Mutations in a minibinder against a Panagrolaimus DJ-1/PfpI domain-containing protein

The target was a DJ-1/PfpI domain-containing protein from Panagrolaimus.

Target sequence, possibly a single domain of the protein: MAPKVLVIAFKDVEDTELVVTVDVLRRAEIDVTVANLNDEEYFVCSRKTTIKAEALFKDILDKDFDAVIVPGTYKFYVKHLGIFCLLF

Starting minibinder sequence: QRRRDRALDAAERLRRLVDAFTEILLIIIEDLQQRRRRDRRRRRPRIIFLFNDGGRAYIYYPDRDGFAEAAAFLQQ

Predicted starting complex, target first:
């Protein structure tokens, strides 16, 4: 049974980081769902690519996933956590 | 002088970014596949932050520091 992964998209997400994440995971035969953290069907990336989300975040909260991946900009990390926290 | 950066320079920077993300994603893939083979349980999902700082990609696994705040944040 393939792992199930939720990928979080949001306004101003990095176009390349989002798409590469989804692309590489799917090449590895992982079951990926792209959910928009915002309450809209489409989202606009930081380089202005418009993408249609596969789900709204509010609609998948009760579903099971093996991992949730947040491809993020530096601004997303700093803005929403309130505390600068480096990985590693 | 910024206008004079060549399209080739921009493409090369993008290529390096893609390489860095791919390396991190391979680590995540191996972890997910190993969990399913060794000790698969119904657990809360791992939340993994990927971000880029100066061409480097970073990973965070929230199990380490009670990133309960991060999980609650994603539900806002």
């Amino acid at each position: 049974m393939a792992p199930k992964v939720l990928v979080i998209a949001f306004k101003d997400v990095e176009d390349t980081e989002l798409v590469v994440t989804v692309d590489v995971l799917r090449r590895a035969e992982i079951d990926v769902t792209v959910a928009n953290l915002n309450d809209e069907e489409y989202f606009v990336c930081s380089r202005k690519t418009t993408i249609k989300a596969e789900a709204l975040f509010k609609d998948i909260l009760d579903k099971d996933f093996d991992a949730v991946i947040v491809p993020g900009t530096y601004k997303f990390y700093v803005k929403h956590l309130g505390i600068f926290c480096l990985l590693f | 002088q910024r206008r004079r950066d060549r399209a080739l320079d921009a493409a090369e920077r993008l290529r390096r970014l893609v390489d860095a993300f791919t390396e991190i994603l391979l680590i995540i893939i191996e972890d997910l596949q190993q969990r399913r083979r060794r000790d698969r349980r119904r657990r809360r999902p791992r939340i993994i932050f990927l971000f880029n700082d100066g061409g480097r990609a970073y990973i965070y696994y929230p199990d380490r520091d009670g990133f309960a705040e991060a999980a609650a944040f994603l539900q806002q």

All structures and binding outcomes described here were computed, and none was measured.

1. With leucine in place of Arg46 in the binder's first strand, predicted binding was essentially unchanged. Both residues formed backbone hydrogen bonds with target Asp66 and Val68, and leucine added packing against target Ala67. The position probably contributed mainly through its backbone, which either residue could supply. The starting design remained the current lead.

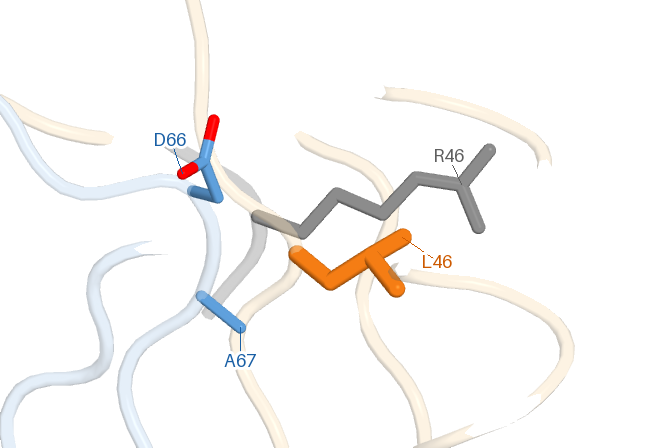
Leucine (orange) in place of binder Arg46 (gray), with target Asp66 and Ala67 (blue). Throughout, dashed lines are the polar contacts of just the one model drawn; a bond that most other predictions lack is treated as absent in the text.

2. Leucine in place of Ile28, in the binder's first helix, was predicted to weaken binding and was not kept. Isoleucine had only grazed target Ile69, whereas leucine packed against it, but binder Leu25 lost contact with target Val20. Moving the side chain's branch point may have tightened one contact at the expense of the neighbouring helical turn.

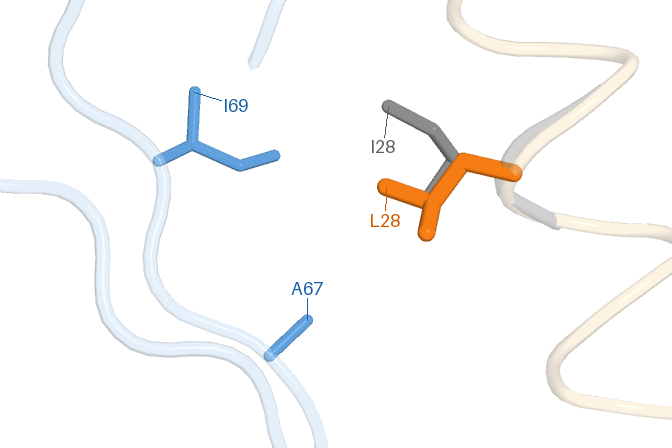
Leucine in place of binder Ile28, with target Ala67 and Ile69.

3. Tyrosine in place of Phe51, in the first strand, was predicted to improve binding. Phenylalanine had brushed target Gly72 and Thr73, while tyrosine settled against target Thr73 and Tyr74. The pose shifted, bringing binder Leu17, Arg36 and Ile47 against target Glu17, Met1 and Cys85, respectively. A hydroxyl-bearing ring plausibly suited this partly polar patch, although no new hydrogen bond appeared. This design became the current lead.

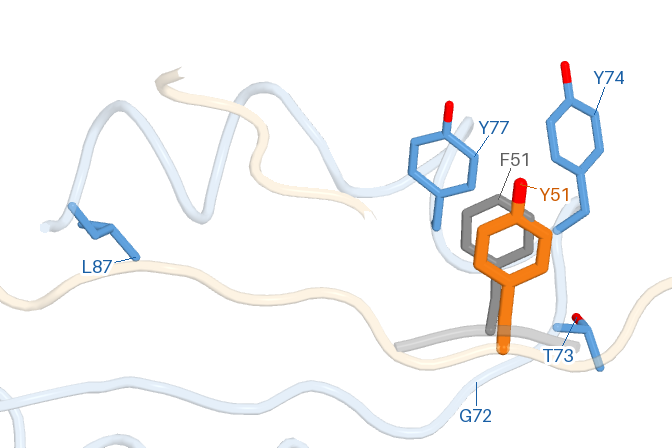
Tyrosine in place of binder Phe51, with target Gly72, Thr73, Tyr74 and Tyr77.

4. Asparagine in place of Phe49, on the same strand, was expected to reduce affinity. The ring had rested on target Val70, Tyr77 and Leu81. Asparagine hydrogen-bonded to the backbone of Val70 but packed only against Tyr77, and the polar bond apparently could not repay the lost hydrophobic burial. Phenylalanine was retained.

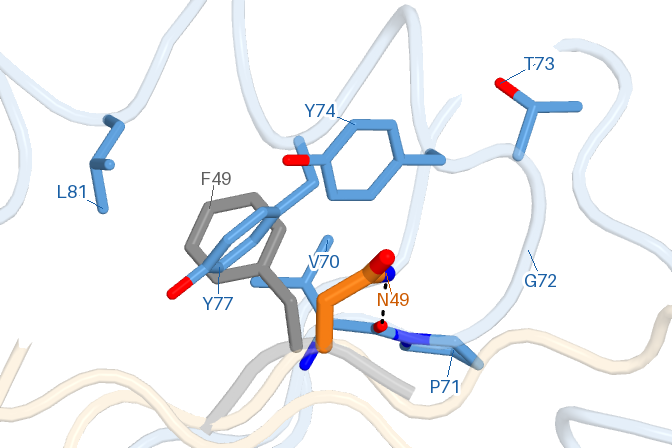
Asparagine in place of binder Phe49, with target Val70, Tyr77 and Leu81.

5. Proline in place of Asn52, also in the first strand, was predicted to impair binding severely. Asparagine had lightly touched target Glu17, Gly72 and Tyr74. Proline packed against target Gly72 and Thr73, but binder Leu17, Val18 and Leu25 each lost packing. Proline restricts the backbone and lacks an amide hydrogen, so it may have distorted the strand and unsettled the first helix. It was discarded.

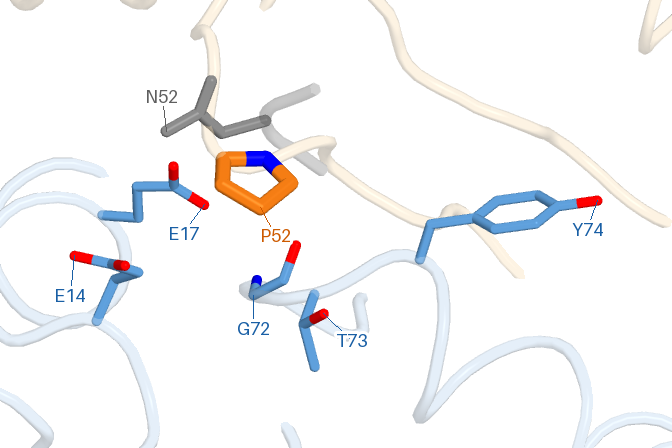
Proline in place of binder Asn52, with target Glu17, Gly72, Thr73 and Tyr74.

6. Leucine in place of Ile29 in the first helix, with glutamate in place of Ile47 in the first strand, was expected to hurt binding greatly. Ile29 had covered target Leu25, Ala28 and Ile30, and Ile47 had lain against target Phe84, Cys85 and Phe88. The variant could not be placed reliably on the target and was dropped. Burying a charge among hydrophobic residues was a plausible cause, but neither mutation was tested alone.

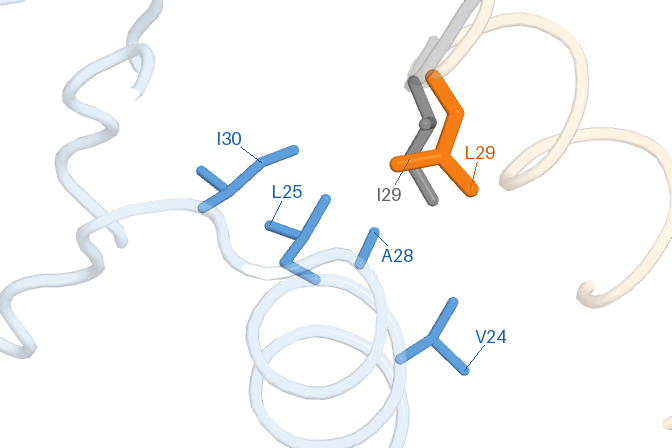
Leucine in place of binder Ile29, with target Val24, Leu25, Ala28 and Ile30.

7. With histidine in place of Leu14 in the first helix and proline in place of Asn52, predicted binding was sharply reduced. Histidine exchanged packing against target Thr16 for a hydrogen bond, and proline pressed against target Glu17, Gly72 and Tyr74. The binder moved and lost the same helix contacts as in trial 5. Since proline alone had been enough for a large decline, the effect of histidine remained unclear. Neither was kept.

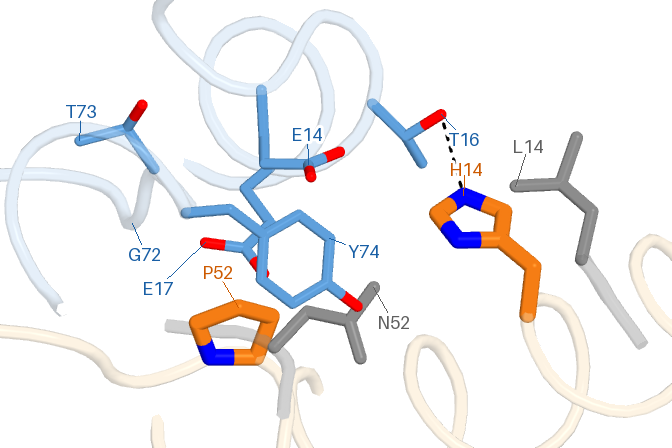
Histidine in place of binder Leu14 and proline in place of Asn52, with target Thr16, Glu17, Gly72 and Tyr74.

8. Phenylalanine in place of Leu32, in the first helix, was predicted to weaken binding markedly. The ring kept leucine's contacts with target Pro3 and Asp66 and also reached target Val5, Ile30 and Ala67. However, binder Ile29 lost target Ile30, and binder Arg36 lost its packing against target Ala2. The bulkier residue probably crowded its neighbours, and leucine stayed.

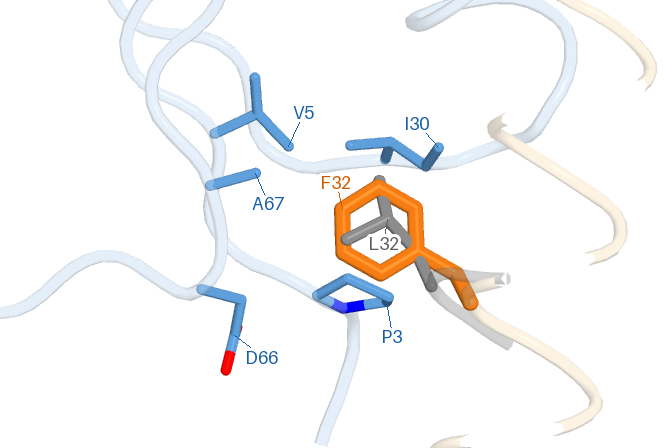
Phenylalanine in place of binder Leu32, with target Pro3, Val5, Ile30, Asp66 and Ala67.

9. Phenylalanine in place of Leu25, in the binder's first helix, was expected to reduce affinity substantially. Leucine had fitted against Val20, Thr21, Val24 and Leu25 of a target helix. Phenylalanine lost the last of these, the pose shifted, and binder Val18 left target Val20. A broad, rigid ring seemed to fit between the helices less well than an aliphatic side chain, and it was not adopted.

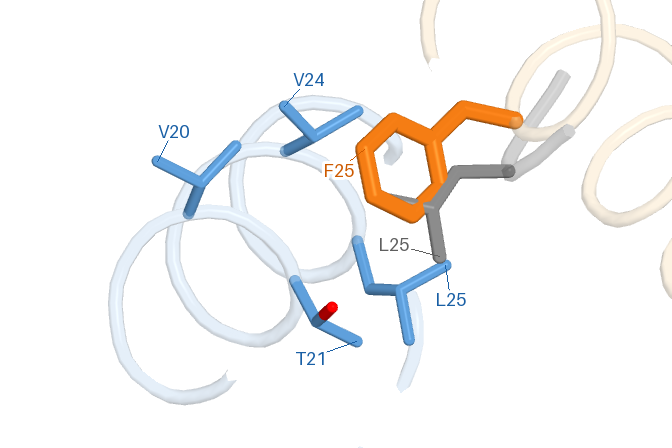
Phenylalanine in place of binder Leu25, with target Val20, Thr21, Val24 and Leu25.

10. Arginine in place of Gln33, in the first helix, left predicted binding about the same. Glutamine had scarcely reached target Ala28, whereas arginine hydrogen-bonded to its backbone. Meanwhile, binder Leu32 lost contact with target Asp66. That loss, or competition from water at the interface's edge, may have offset the new bond. The current lead stood.

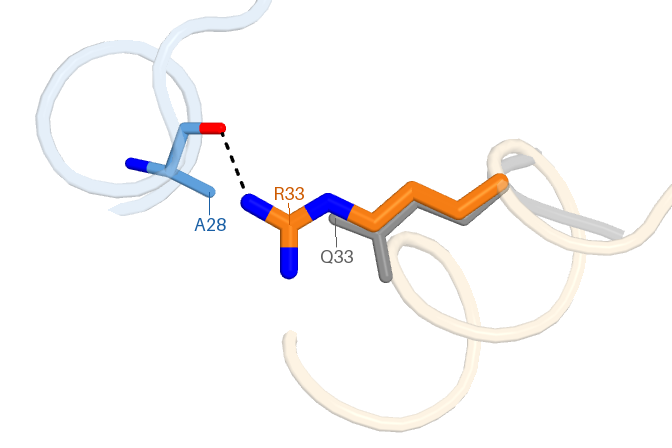
Arginine in place of binder Gln33, with target Ala28.

11. With alanine in place of Arg36, further along that helix, predicted binding was effectively unchanged. Arginine had hydrogen-bonded to the backbone of target Met1 and lain along Met1, Ala2 and Pro3, while alanine touched only Pro3. These contacts with the start of the target chain therefore appeared to contribute little. The mutation was not carried forward.

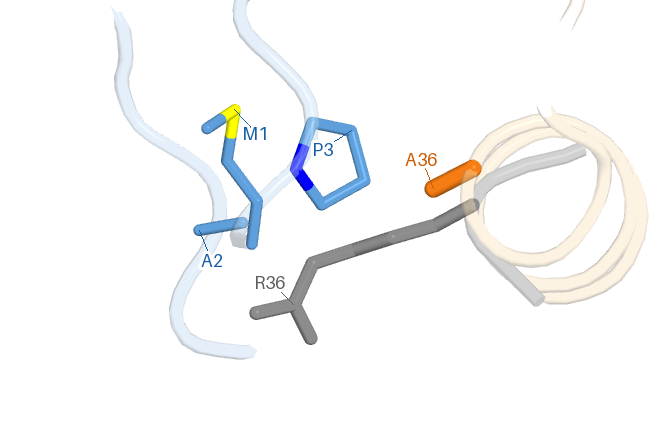
Alanine in place of binder Arg36, with target Met1, Ala2 and Pro3.

12. Leucine in place of Arg46, with aspartate in place of Tyr60 in the second strand, was predicted to strengthen binding. Leu46 again kept the backbone pairing and added packing against target Ala67. Tyr60 had leaned on target Tyr77 and Leu81; aspartate gave up Leu81 but stayed against Tyr77 and hydrogen-bonded to it, as suits a carboxylate near a phenolic hydroxyl. Target Thr73 also gained packing from binder Phe49 and hydrogen bonds from the backbone of binder Leu50. The neutral result of trial 1 pointed toward aspartate or the combination, but aspartate was never tested alone. Both mutations joined Tyr51 in the current lead.

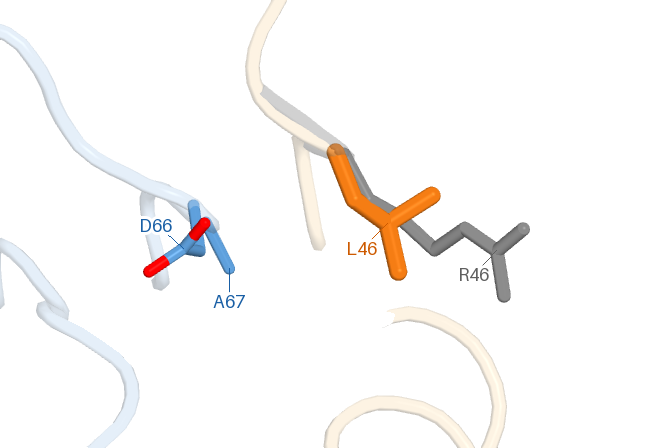
Leucine in place of binder Arg46, with target Asp66 and Ala67.

13. Glutamine in place of Phe21 in the first helix, with isoleucine in place of Leu50 in the first strand, was predicted to impair binding greatly. Glutamine retained the ring's contact with target Glu17 and added hydrogen bonds to its backbone and to target Thr21. Isoleucine still packed against target Ile69 and paired with Val70 and Gly72, but lost the bonds to Thr73 as the pose shifted. Either a polar group between the helices or altered branching on the strand could have been responsible, and both were dropped.

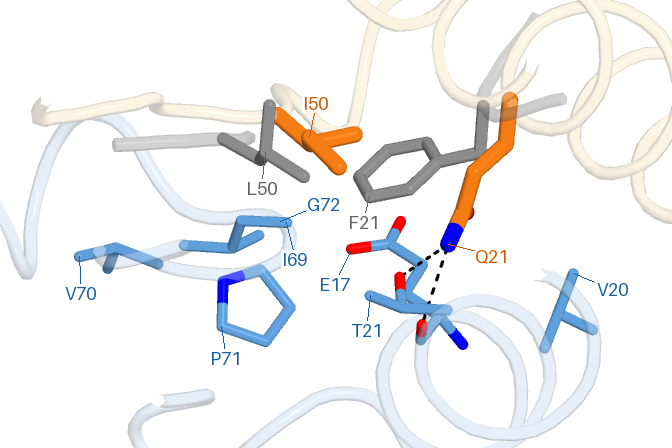
Glutamine in place of binder Phe21 and isoleucine in place of Leu50, with target Glu17, Thr21, Ile69, Val70 and Gly72.

14. Valine in place of Ala57, in the second strand, was expected to hurt binding. Neither residue made a consistent contact with the target, so the contacts did not explain the result. Alanine was retained.

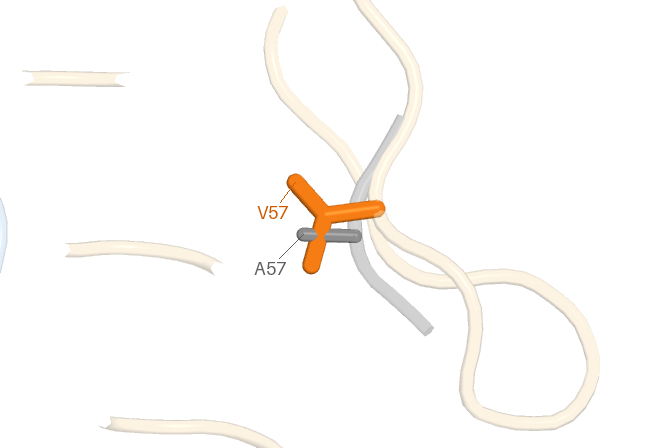
Valine in place of binder Ala57, with no target residue near enough to be drawn.

15. With alanine in place of Arg36 and leucine in place of Pro62, in a binder loop, predicted binding was reduced. Alanine this time kept none of arginine's contacts with target Met1, Ala2 and Pro3. Proline had made no stable target contact, and leucine only skimmed target Leu81 and Phe88. Because alanine had been tolerated in an earlier lead, a loss of loop rigidity was a possible cause, although it was not isolated. The current lead was kept.

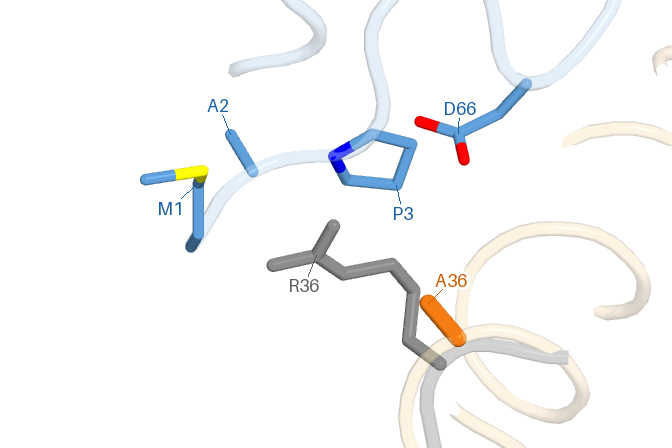
Alanine in place of binder Arg36, with target Met1, Ala2, Pro3 and Asp66.

16. Glutamine in place of Glu69, in the binder's second helix, was predicted to weaken binding. Glutamate had packed against target Phe76 and His80 and hydrogen-bonded to the histidine. Glutamine held neither, and binder Leu50 lost a hydrogen bond to target Thr73. As the side chains are similar in size, the charged carboxylate was probably the better partner for histidine. Glutamate stayed.

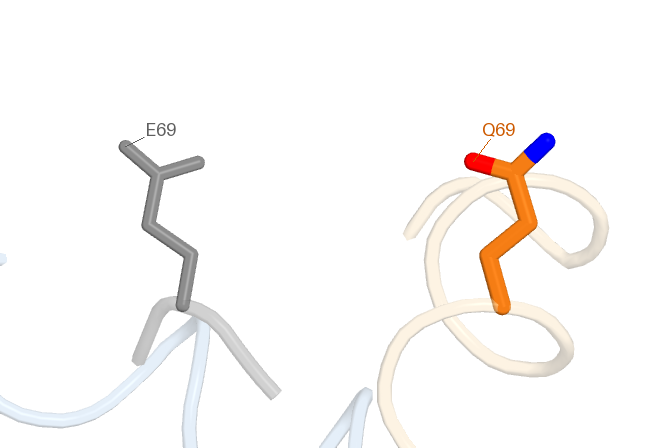
Glutamine in place of binder Glu69, with the earlier binder overlaid on the new pose and no target residue near enough to be drawn.

17. Phenylalanine in place of Leu14, with glutamate in place of Tyr51, was expected to reduce affinity sharply. Phenylalanine preserved the contact with target Thr16. Glutamate, however, gave up tyrosine's packing against target Thr73, Tyr74 and Tyr77 and lay just within reach of the like-charged target Glu17. In the shifted pose, binder Leu50 lost its bonds to target Thr73 and binder Asp53 left target Tyr74. These changes implicated the missing ring at position 51, without excluding an effect at position 14. Neither mutation was kept.

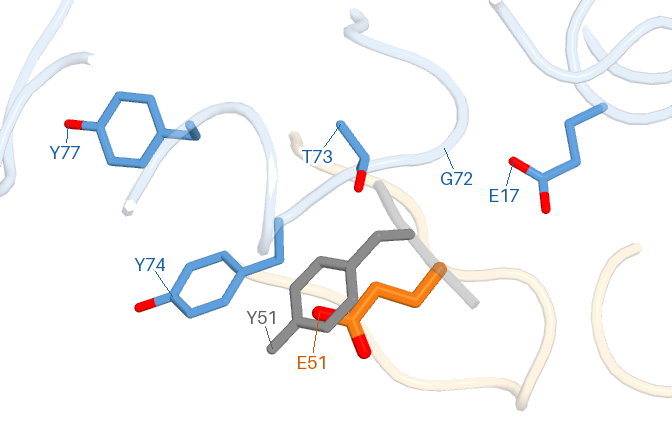
Glutamate in place of binder Tyr51, with target Glu17, Thr73, Tyr74 and Tyr77.

18. Glutamine in place of both Phe21 and Glu69 was predicted to impair binding, and the pair was set aside. Gln21 again hydrogen-bonded to target Glu17 and Thr21, while Gln69 again lost target Phe76 and His80. The decline resembled that with Gln69 alone, suggesting that Gln21 neither rescued it nor added much harm. By inference, the larger loss in trial 13 involved Ile50, alone or in combination.

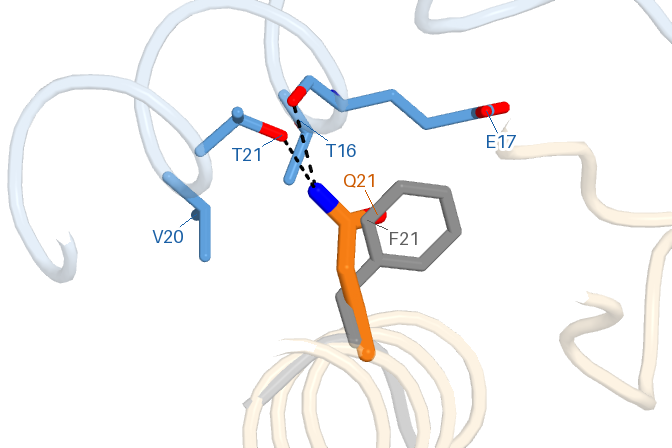
Glutamine in place of binder Phe21, with target Thr16, Glu17, Val20 and Thr21.

19. With valine in place of Ile28 and tyrosine in place of Arg36, predicted binding was roughly unchanged. Valine, β-branched like isoleucine, likewise only grazed target Ile69. Tyrosine reproduced arginine's contacts with target Met1, Ala2 and Pro3 and added target Asp66. Elsewhere, binder Leu32 lost target Pro3, and target His80 lost its hydrogen bond to binder Glu69 but gained packing from binder Phe73. Gains and losses may have balanced, and the current lead was retained.

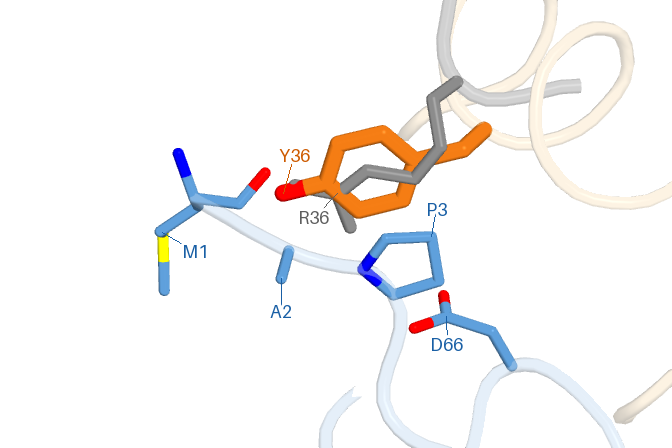
Tyrosine in place of binder Arg36, with target Met1, Ala2, Pro3 and Asp66.

The best design came from trial 12 and carried leucine in place of Arg46, tyrosine in place of Phe51 and aspartate in place of Tyr60. Its interface was modelled confidently, and its predicted binding was greatly improved over the start.

Final sequence: QRRRDRALDAAERLRRLVDAFTEILLIIIEDLQQRRRRDRRRRRPLIIFLYNDGGRAYIDYPDRDGFAEAAAFLQQ

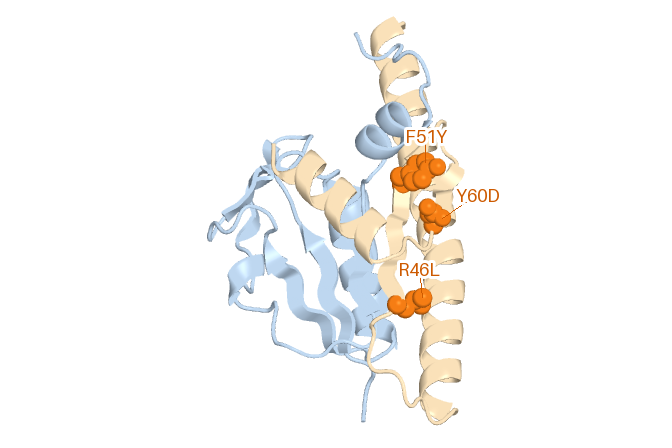
The final complex, with the target in pale blue, the binder in pale orange and the side chains that differ from the start as orange spheres.

The predictions favored a binder strand whose backbone, at positions 46, 48 and 50, paired with the target between Asp66 and Thr73. On that strand they preferred a hydrophobic ring at 49, tyrosine at 51 and probably leucine at 50. In the first helix they favored the aliphatic Leu25, Ile29 and Leu32, facing the target's Val20 to Ile30 segment and Pro3, and perhaps a β-branched residue at 28, while positions 33 and 36 tolerated change. They also favored binder Glu69 opposite target His80 and, together with Leu46, binder Asp60 opposite target Tyr77.

The predictions disfavored phenylalanine at binder positions 25 and 32, leucine at 28, a small polar residue at 49, proline at 52, valine at 57 and loss of the charge at 69. Glutamate at 47 or 51 was also suspect, though seen only in paired mutations. Added contacts or hydrogen bonds were seldom expected to help when they displaced the existing hydrophobic fit.